# Substitutions in a minibinder against a DUF4833 domain-containing protein

The target is a DUF4833 domain-containing protein from Chryseobacterium sp. MYb7, possibly one domain of it.

Target sequence: MVDNMKYIALFSFFLLCSCSKGVNYNFKETKFKTSQLEQKFIVKNKSESDYAFYSFYSTGIEDPVIGANFITITDQNNNKVSARAIYINSEGLNINKKDSLLMNENKKKGFDKNIFWYSENRSIKRNAVFVQSGKEKTFDREFALLKDQLKNGSSFFLLKKNEKYFIQIEVDFDSTIIKDYLTPFDLDSLKRNHINIFHGKLSTEKIPLVME
Starting minibinder, the first reference: MLPIFGDLDELVEEVRKMSPKEKKKTIERTQLLANYLEFKLEMHPNDKANRAKYDFTKEYLKRIRAL

Folding the sequences together gives this model.
């Protein structure tokens, strides 16, 4: 009870989330636990349009990256925590047989993209969130913020267990860039279903970041 | 821009100890990664973390090809 009321008070204090075009984008939970790699988000669509939210899976930590999650961590004095980078010589490429098959099929139709383009096309479609007008949707995203959690990422934060931190995430949804990574079939499917590709910057509220 | 932490000398030394077959596979994988990072930089030219990883990967590739 008391812990919930404390978080409710903190949540109210940080209700300055970014809303665009009748769309609210936020953390589903009241705190971000570093022990949880999968974090829950919610998109609430109060607009008159059905939207597709496409984003690249990568994370922009040092500077905002269009279409990626930009992570801001602050301490209790509202000072930004800087990220650190490390080289991980591991396979980060997820090119599969389906990418090659689609590449060859579309090449026959005059749509000539390289294998990396198809890998990105598959990634943004796998991670897409579709939200009808007047509806909301909860979805998961993986975040590895600590050095020992990294698999394919190259950036992490050095956080002290005795310090209080807050986290906010922003995504710059750019429909123009996303359309460059969709096939003609993908675009036709969206058009036939009257689904718009969302365009705009969305930010969560700041919530406590808990070292567990 | 954040520097990438890692001991390039140590990574290169690991490759020096490899068999010719293993070394060839490592070079091919590293070249593929470099090609992917170059593609990502064309898409996101201001991604400083990705550029740092690309620059490191290119130097690593240069060093292991010279072994």
């Amino acid at each position: 009870m008391v812990d919930n009321m404390k978080y409710i008070a903190l949540f109210s204090f940080f209700l300055l989330c970014s809303c665009s075009k009748g769309v609210n984008y936020n953390f589903k939970e009241t705190k971000f636990k570093t022990s949880q790699l999968e974090q829950k988000f919610i998109v609430k669509n109060k607009s008159e349009s059905d939207y597709a939210f496409y984003s690249f899976y990568s994370t922009g930590i040092e500077d905002p990256v269009i279409g990626a999650n930009f992570i801001t961590i602050t301490d209790q004095n509202n000072n930004k925590v800087s990220a650190r980078a490390i080289y991980i010589n591991s396979e980060g490429l997820n090119i599969n047989k389906k990418d090659s098959l689609l590449m060859n099929e579309n090449k026959k139709k005059g749509f000539d993209k390289n294998i990396f383009w198809y890998s990105e096309n598959r990634s943004i479609k796998r991670n897409a969130v579709f939200v009808q007008s007047g509806k909301e949707k909860t979805f998961d995203r993986e975040f590895a913020l600590l050095k020992d959690q990294l698999k394919n990422g190259s950036s992490f934060f050095l956080l002290k267990k005795n310090e209080k931190y807050f986290i906010q995430i922003e995504v710059d949804f750019d429909s123009t860039i996303i359309k460059d990574y969709l096939t003609p079939f993908d675009l036709d499917s969206l058009k036939r279903n009257h689904i718009n590709i969302f365009h705009g910057k969305l930010s969560t509220e700041k919530i406590p970041l808990v070292m567990e | 821009m954040l520097p990438i932490f890692g001991d390039l000398d140590e990574l290169v030394e690991e490759v020096r100890k490899m068999s010719p077959k293993e070394k060839k596979k490592t070079i091919e994988r590293t070249q593929l990664l470099a090609n992917y990072l170059e593609f990502k930089l064309e898409m996101h030219p201001n991604d400083k973390a990705n550029r740092a990883k690309y620059d490191f990967t290119k130097e690593y590739l240069k060093r292991i090809r010279a072994l």

All structures and binding effects here are computed, not measured, so read every effect on affinity as a prediction from a model.

## 1. L2->V, F5->Q, F56->Y

L2 and F5 lie in the binder's first strand. L2 packs against target A83, while F5 covers R84, A85 and I86 and bonds backbone to backbone with A85. F56, in helix 3, rests on target Y87. With all three substitutions, predicted affinity is essentially unchanged, and the reference stays. V2 now meets E62 and A85, Y56 keeps Y87, and Q5 gives up its side-chain packing but pairs its backbone with A85 and Y87. That pairing doesn't need a hydrophobic side chain, which may be why Q5 is tolerated.

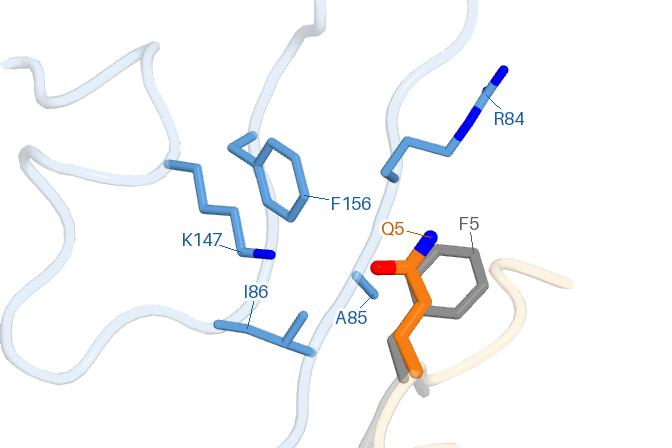
F5->Q near target R84, A85, I86, K147 and F156, with the old side chain gray, the new one orange and the target blue. The close-ups each come from a single predicted structure, whose polar contacts are dashed; the text counts only contacts that most of the models share.

## 2. I4->L, F39->L, F56->M

I4, in strand 1, packs on target I86 and Y87. F39, in helix 2, sits among F116, W117 and Y181, and F56 again covers Y87. Predicted affinity decreases sharply for this design, so the reference is kept. The model no longer places the binder reliably, and no new contacts can be read. Leucine at 39 is still hydrophobic but not aromatic, possibly a poorer partner for three aromatic target residues. The other two substitutions could matter as much.

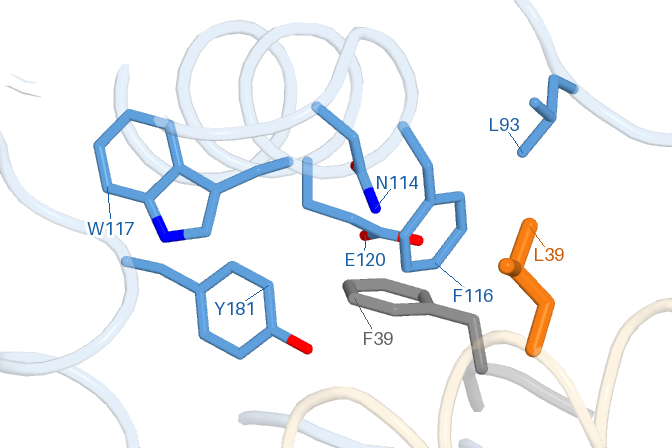
F39->L beside target L93, N114, F116, W117, E120 and Y181.

## 3. F5->W, F39->V, M43->L

This design enlarges F5 in strand 1 and trims F39 in helix 2, whose contacts are described above. It also changes M43, further along helix 2, which packs on target Y181. There is a steep decrease in predicted affinity, and the reference doesn't change. Again the placement is too uncertain to give contacts. Valine is much smaller than phenylalanine and probably fills less of the space by F116 and W117, but the design can't separate that from the other two changes.

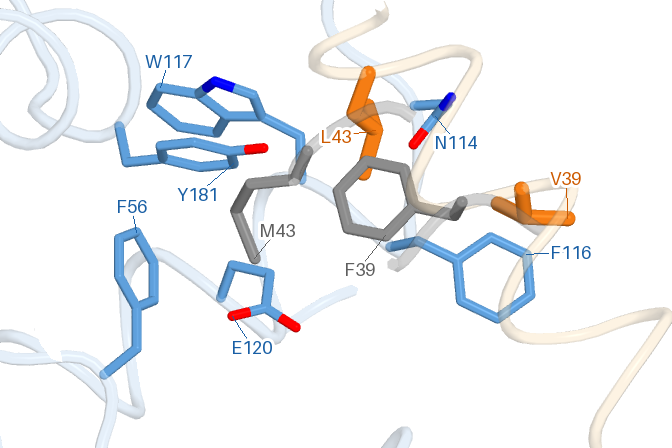
F39->V and M43->L with target F56, N114, F116, W117, E120 and Y181.

## 4. F5->Y, F39->D, F56->Y

Here F5 and F56 each gain a hydroxyl, and F39 becomes an acid facing target F116, W117 and Y181. Predicted affinity falls a long way, and the reference stands. No dependable pose remains to show what the new residues do. A negative charge against a largely aromatic patch is a likely problem. Y56 also appears in the first design, where affinity holds, so it is a less obvious suspect.

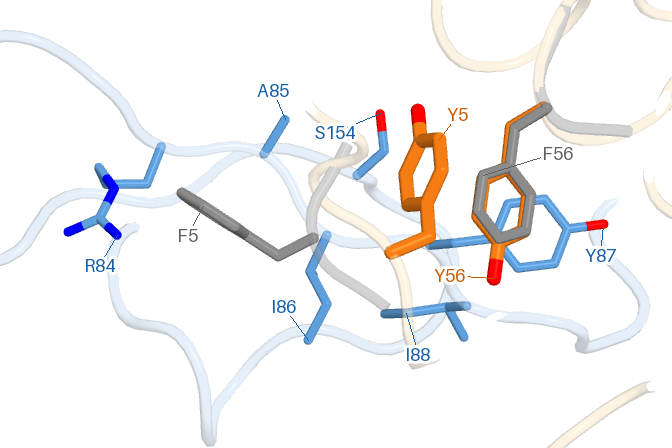
F5->Y and F56->Y, with the variant laid onto the earlier design's pose, near target R84, A85, I86, Y87, I88 and S154.

## 5. L2->F, P3->E, I4->L

All three substitutions fall in strand 1. L2 packs on target A83, P3 only grazes A85, and I4 covers I86 and Y87. Predicted affinity stays about level, and the reference is retained. F2 and E3 make no lasting contact, L4 lightly touches A83 and A85, and F5 loses I86. In helix 2, M43 picks up D180. The contacts lost would suggest a weaker design, so they don't explain this result.

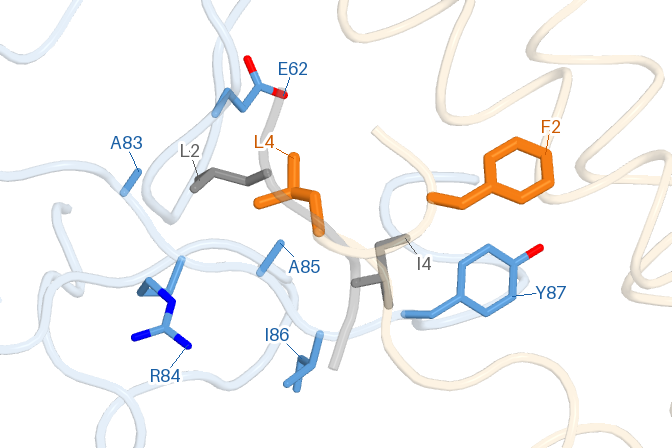
L2->F and I4->L near target E62, A83, R84, A85, I86 and Y87.

## 6. I4->L, K40->N, K53->V

I4 is the strand residue on target I86 and Y87. K40, in helix 2, forms a salt bridge with target E120, and K53, in helix 3, lightly touches Y87 and S154. The computed affinity decreases greatly, leaving the reference as it was. The pose is unreliable, so the new contacts are unknown. Asparagine is neutral and can't replace the salt bridge to E120, which may be part of the cost.

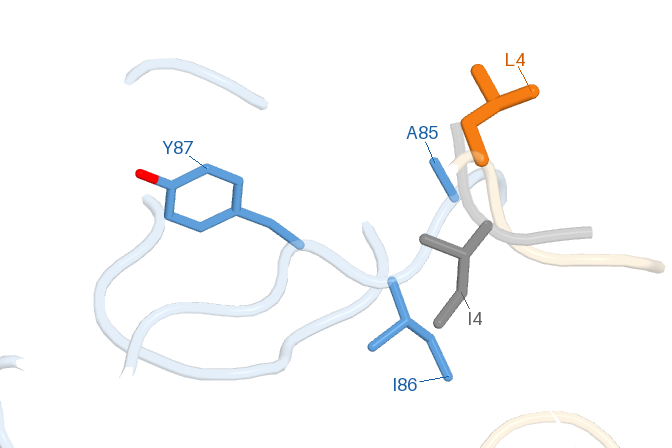
I4->L with target A85, I86 and Y87.

## 7. N35->D, M43->K, F56->Y

N35 and M43 are in helix 2, against target F116 and Y181 respectively, and F56 in helix 3 covers Y87. Predicted affinity decreases, and none of the three is adopted. D35 still packs on F116 and Y56 on Y87, but K43 ends up close to target K113. Repulsion between those positive charges is a reasonable suspect. Elsewhere, G6 gains a backbone bond with A85, R29 meets N89 and L33 meets Y87, while F5 loses I86.

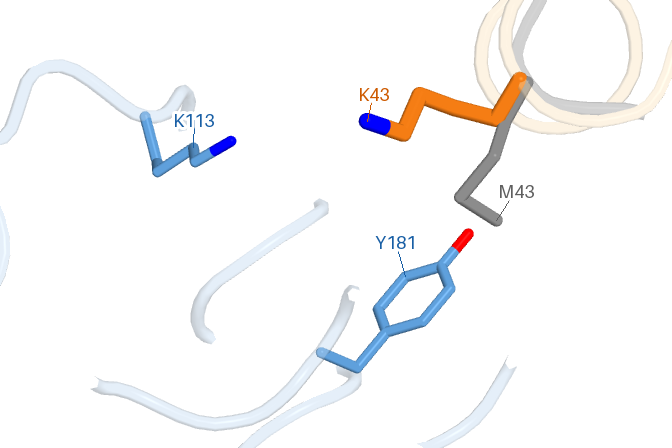
M43->K near target K113 and Y181, with the old binder laid onto the new pose.

## 8. I4->V, Y36->F, D47->N

I4 packs on target I86 and Y87 from strand 1. Y36, in helix 2, packs on L93 and F116 and hydrogen-bonds to E120. D47, in a loop, rests on V65. Predicted affinity increases, and all three substitutions go into the new reference. V4 pairs its backbone with A85, F36 packs on L93, F116 and E120, N47 just brushes V65, and F5 loses I86. Phenylalanine suits hydrophobic L93 and F116, so the hydroxyl may be dispensable, though no substitution is tested alone.

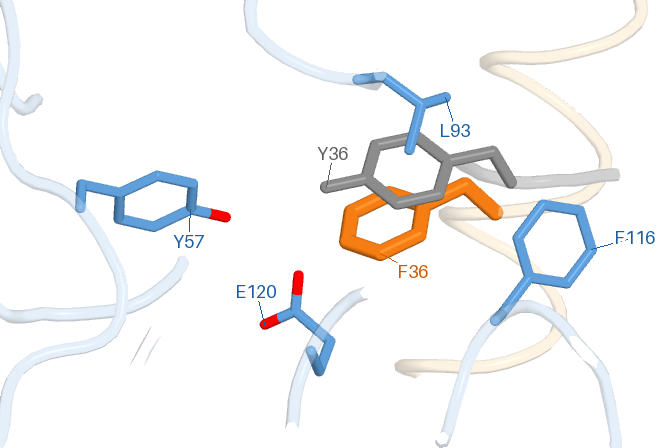
Y36->F near target Y57, L93, F116 and E120.

## 9. V4->G, A49->M, F56->L

In the updated reference, V4 bonds backbone to backbone with target A85. In helix 3, A49 only grazes P64, and F56 has no steady partner. Predicted affinity barely moves, and the reference remains. G4 and M49 make no lasting contact, L56 lightly touches Y87, and F5 loses A85. As F56 was contributing little here, its replacement has little to lose. Why the loss at position 4 costs nothing is unclear.

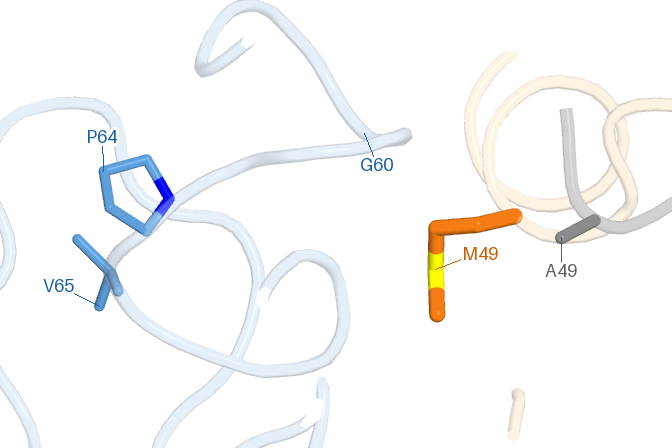
A49->M near target G60, P64 and V65.

## 10. L2->V

This single substitution trims a strand 1 residue that has no steady target contact in the reference. Predicted affinity is roughly the same, and L2 is kept. V2 makes no steady contact either, which fits the flat result. Around it, F5 shifts from A85 to I86, H44 gains Y181, and V4 loses its backbone bond with A85.

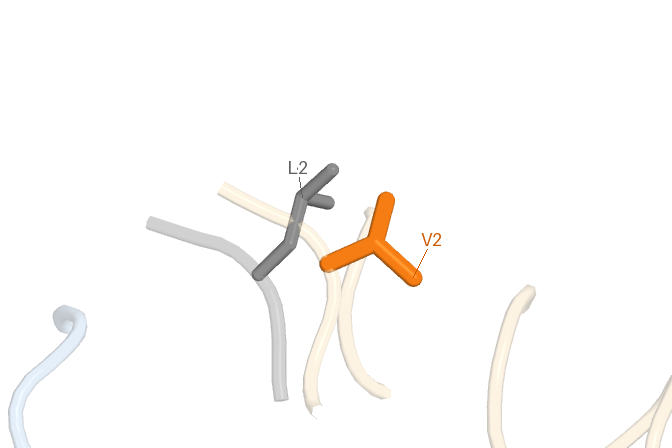
L2->V, with no target residue close enough to be drawn.

## 11. L11->F

L11, in helix 1, packs on target Y87. It is the only residue changed. Predicted affinity increases, and F11 joins the reference. F11 reaches both A85 and Y87, and the binder shifts on the target. M1 now packs on Y87 and K151, and L2 pairs its backbone with I88, while V4 loses its backbone bond with A85. A larger, aromatic side chain against Y87 is a plausible cause, and here the gain does belong to one substitution.

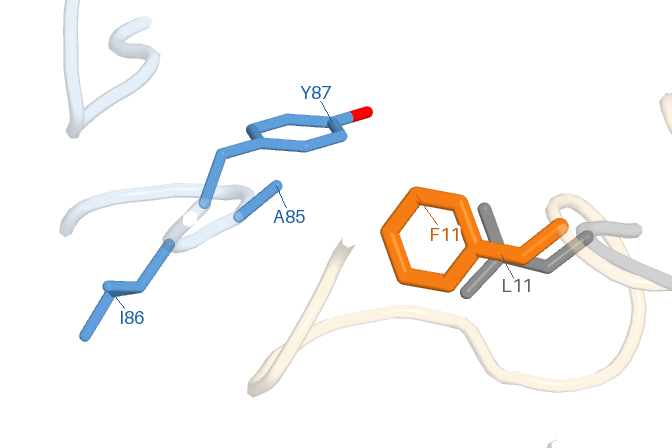
L11->F near target A85, I86 and Y87.

## 12. K53->V

K53, in helix 3, lightly touches target T59 and I88, and it alone is replaced. Predicted affinity decreases, so K53 stays. V53 has no steady contact. The pose also moves: M1 leaves Y87 and K151, and L2 loses its backbone bond with I88, while R29 gains a salt bridge with E91. The lost contacts at the binder's start fit the decrease, but how position 53 causes them isn't clear.

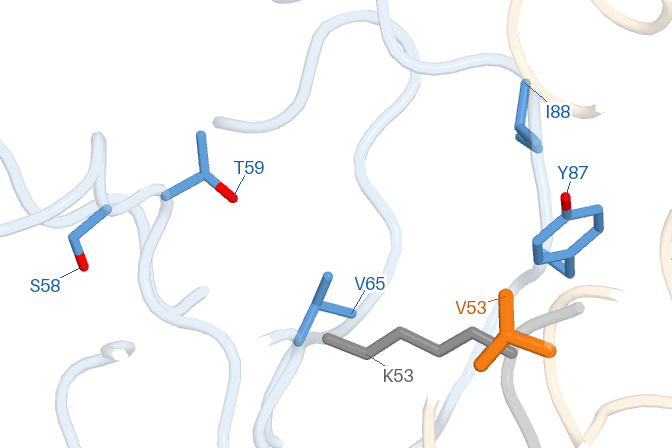
K53->V near target S58, T59, V65, Y87 and I88.

## 13. P3->F, R29->H, L33->V

P3, in strand 1, packs on target Y87. In helix 2, R29 packs on S90 and its side chain hydrogen-bonds to that residue's backbone, while L33 covers I88 and L93. Together the substitutions bring a large decrease in predicted affinity, and the reference is unchanged. F3 finds no steady partner, H29 bonds to N89, and V33 keeps only L93. F11 gains I86, and F56 and Y60 gain Y87, but M1 and L2 lose the contacts formed with F11's arrival. That loss may outweigh the gains.

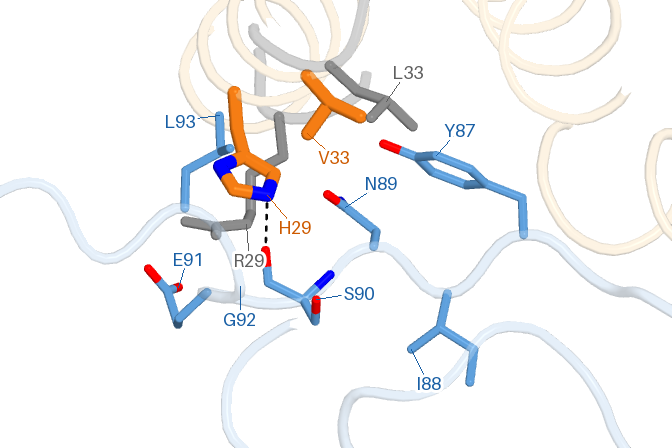
R29->H and L33->V near target Y87, I88, N89, S90, E91, G92 and L93.

## 14. F5->M, R29->K, L33->Y

F5 packs on target A85 and I86 and pairs its backbone with I86. R29 holds S90, and L33 covers I88 and L93. Predicted affinity is nearly unchanged, and the reference carries on. M5 keeps the backbone bond and packs on A83, A85 and I86, K29 only skims S90, and Y33 retains both partners. L2 also gains I88 and K40 gains Y181. Methionine is hydrophobic too, which may explain why it can stand in for phenylalanine.

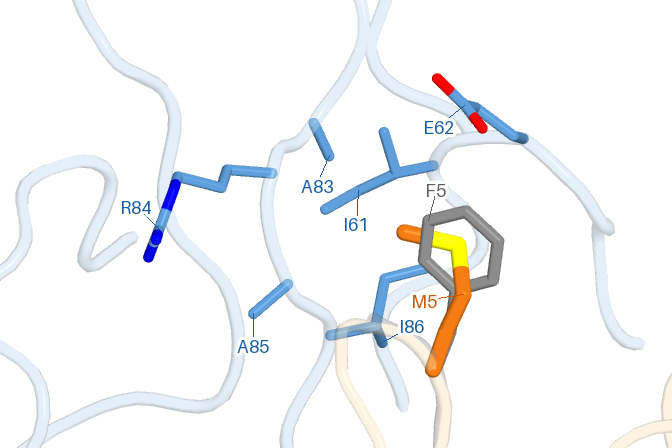
F5->M near target I61, E62, A83, R84, A85 and I86.

## 15. F5->W, E10->D, F39->E

F5 sits on target A85 and I86. E10, in helix 1, has a salt bridge with K147, and F39 packs on N114, F116, W117 and Y181. Predicted affinity decreases, and the reference holds. W5 spreads over I66, A83, R84, A85 and I86 and keeps its backbone bond, yet D10 loses K147 and E39 keeps only N114. M43 gains D180, and H44's hydrogen bond moves from Y181 to D180. The charged E39 seems ill suited to the aromatic patch, though the loss is shared among three changes.

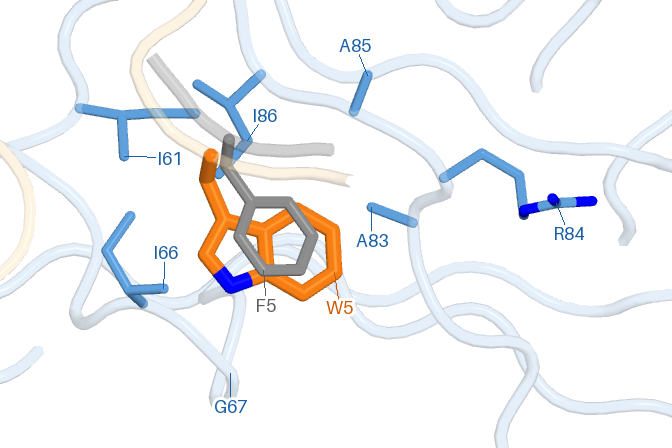
F5->W near target I61, I66, G67, A83, R84, A85 and I86.

## 16. P3->W, V4->L, G6->Y

P3 packs on target Y87, V4 covers I86 and I88 with a backbone bond to I86, and G6, in the following loop, brushes R84 and A85. Predicted affinity decreases, and the reference is not replaced. W3 and L4 make only slight contacts, with E62 and A85 and with A83, while Y6 packs on R84 and A85. The pose shifts, costing M1 and L2 their contacts, though F11 gains I86 and I88 and R29 gains E91. Added bulk may disturb the strand's fit.

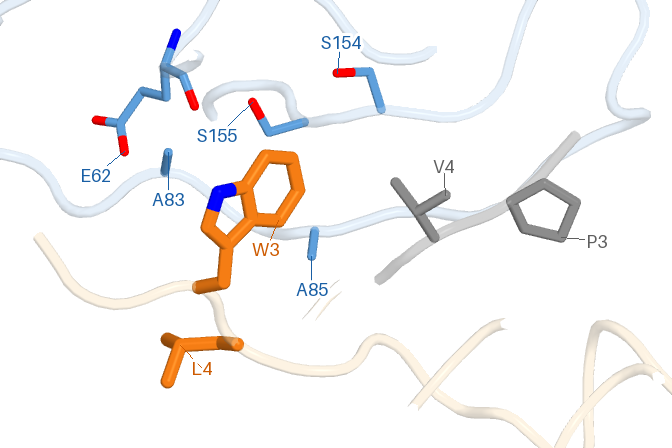
P3->W and V4->L near target E62, A83, A85, S154 and S155, with the old binder laid onto the new pose.

## 17. L2->V, L33->V, A52->K

L2 now pairs its backbone with target I88, L33 packs on I88 and L93, and A52, in helix 3, touches nothing steadily. Predicted affinity increases, and all three substitutions enter the reference. V2 keeps its backbone bond, V33 packs on I88 and S90, and K52 forms a salt bridge with E62. V4 gains Y87 and L37 gains I88, while F11 loses A85. The new pair of opposite charges is a likely contributor, but it isn't isolated.

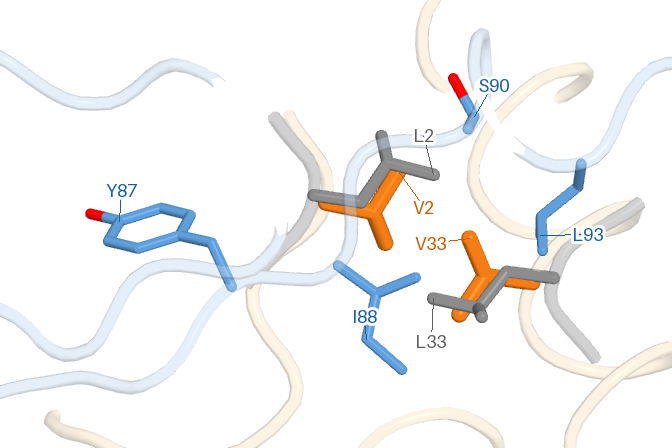
L2->V and L33->V near target Y87, I88, S90 and L93.

## 18. F5->I, E14->H, H44->D

F5 packs on target I61, A85 and I86 and pairs its backbone with I86. E14, in helix 1, grazes K147, and H44, in a loop, packs on I177 and Y181 and hydrogen-bonds to Y181. Predicted affinity shows no real change, and the reference is left alone. I5 keeps the backbone bond and I86, H14 touches nothing steadily, and D44 just reaches I177. M43 gains D180, and A49 and K52 gain D63. Those gains may offset the losses.

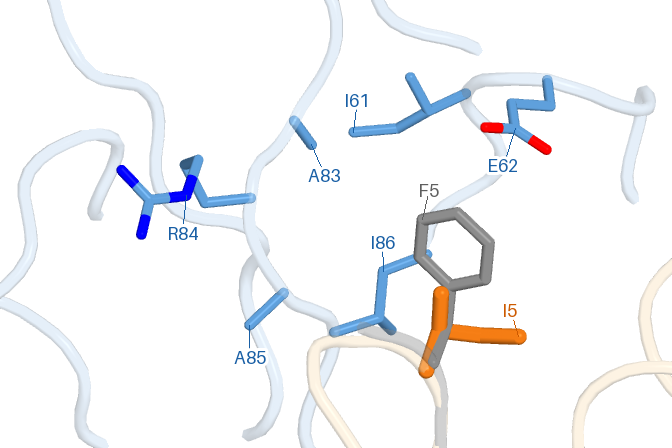
F5->I near target I61, E62, A83, R84, A85 and I86.

## The best design

Best overall is the design with V2, V4, F11, V33, F36, N47 and K52. Its predicted affinity is far higher than the starting minibinder's.

Final sequence: MVPVFGDLDEFVEEVRKMSPKEKKKTIERTQLVANFLEFKLEMHPNNKANRKKYDFTKEYLKRIRAL

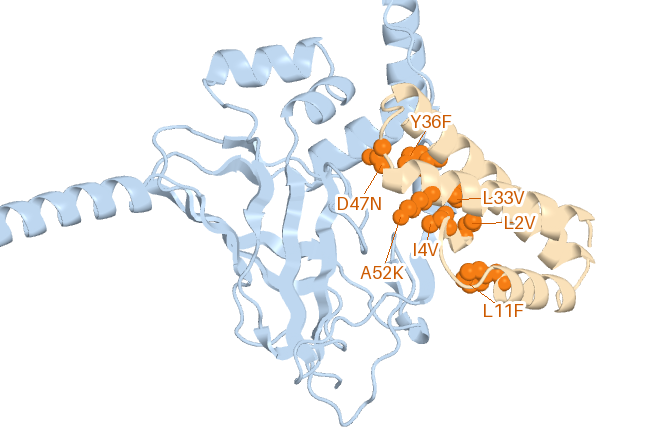
The whole final complex, with the target pale blue, the binder pale orange and the side chains that differ from the start shown as orange spheres.

## What this target wants from a binder

The predictions favor a strand at binder positions 2 to 5 running along target A85 to I88, held largely by backbone bonds. Valine works at 2 and 4. Leucine at 4 never appears in an improved design, and aromatic residues at 3 occur only in designs that weaken, always with other changes. Position 5 is more forgiving: Q, M and I all appear without a loss, while W and Y appear only in weaker combinations.

Phenylalanine at 11, against Y87, has the clearest support, since it was tested alone. In helix 2, keep hydrophobic F36 on L93 and F116, and F39 on F116, W117 and Y181. Four replacements at 39 (L, V, D and E) all sit in weaker designs, though never alone. Keep K40 opposite E120, and avoid a lysine at 43, near K113.

In helix 3, a positive charge at 52 can pair with E62, and K53 is worth keeping, as its loss alone lowers predicted affinity. Position 56 seems freer to vary.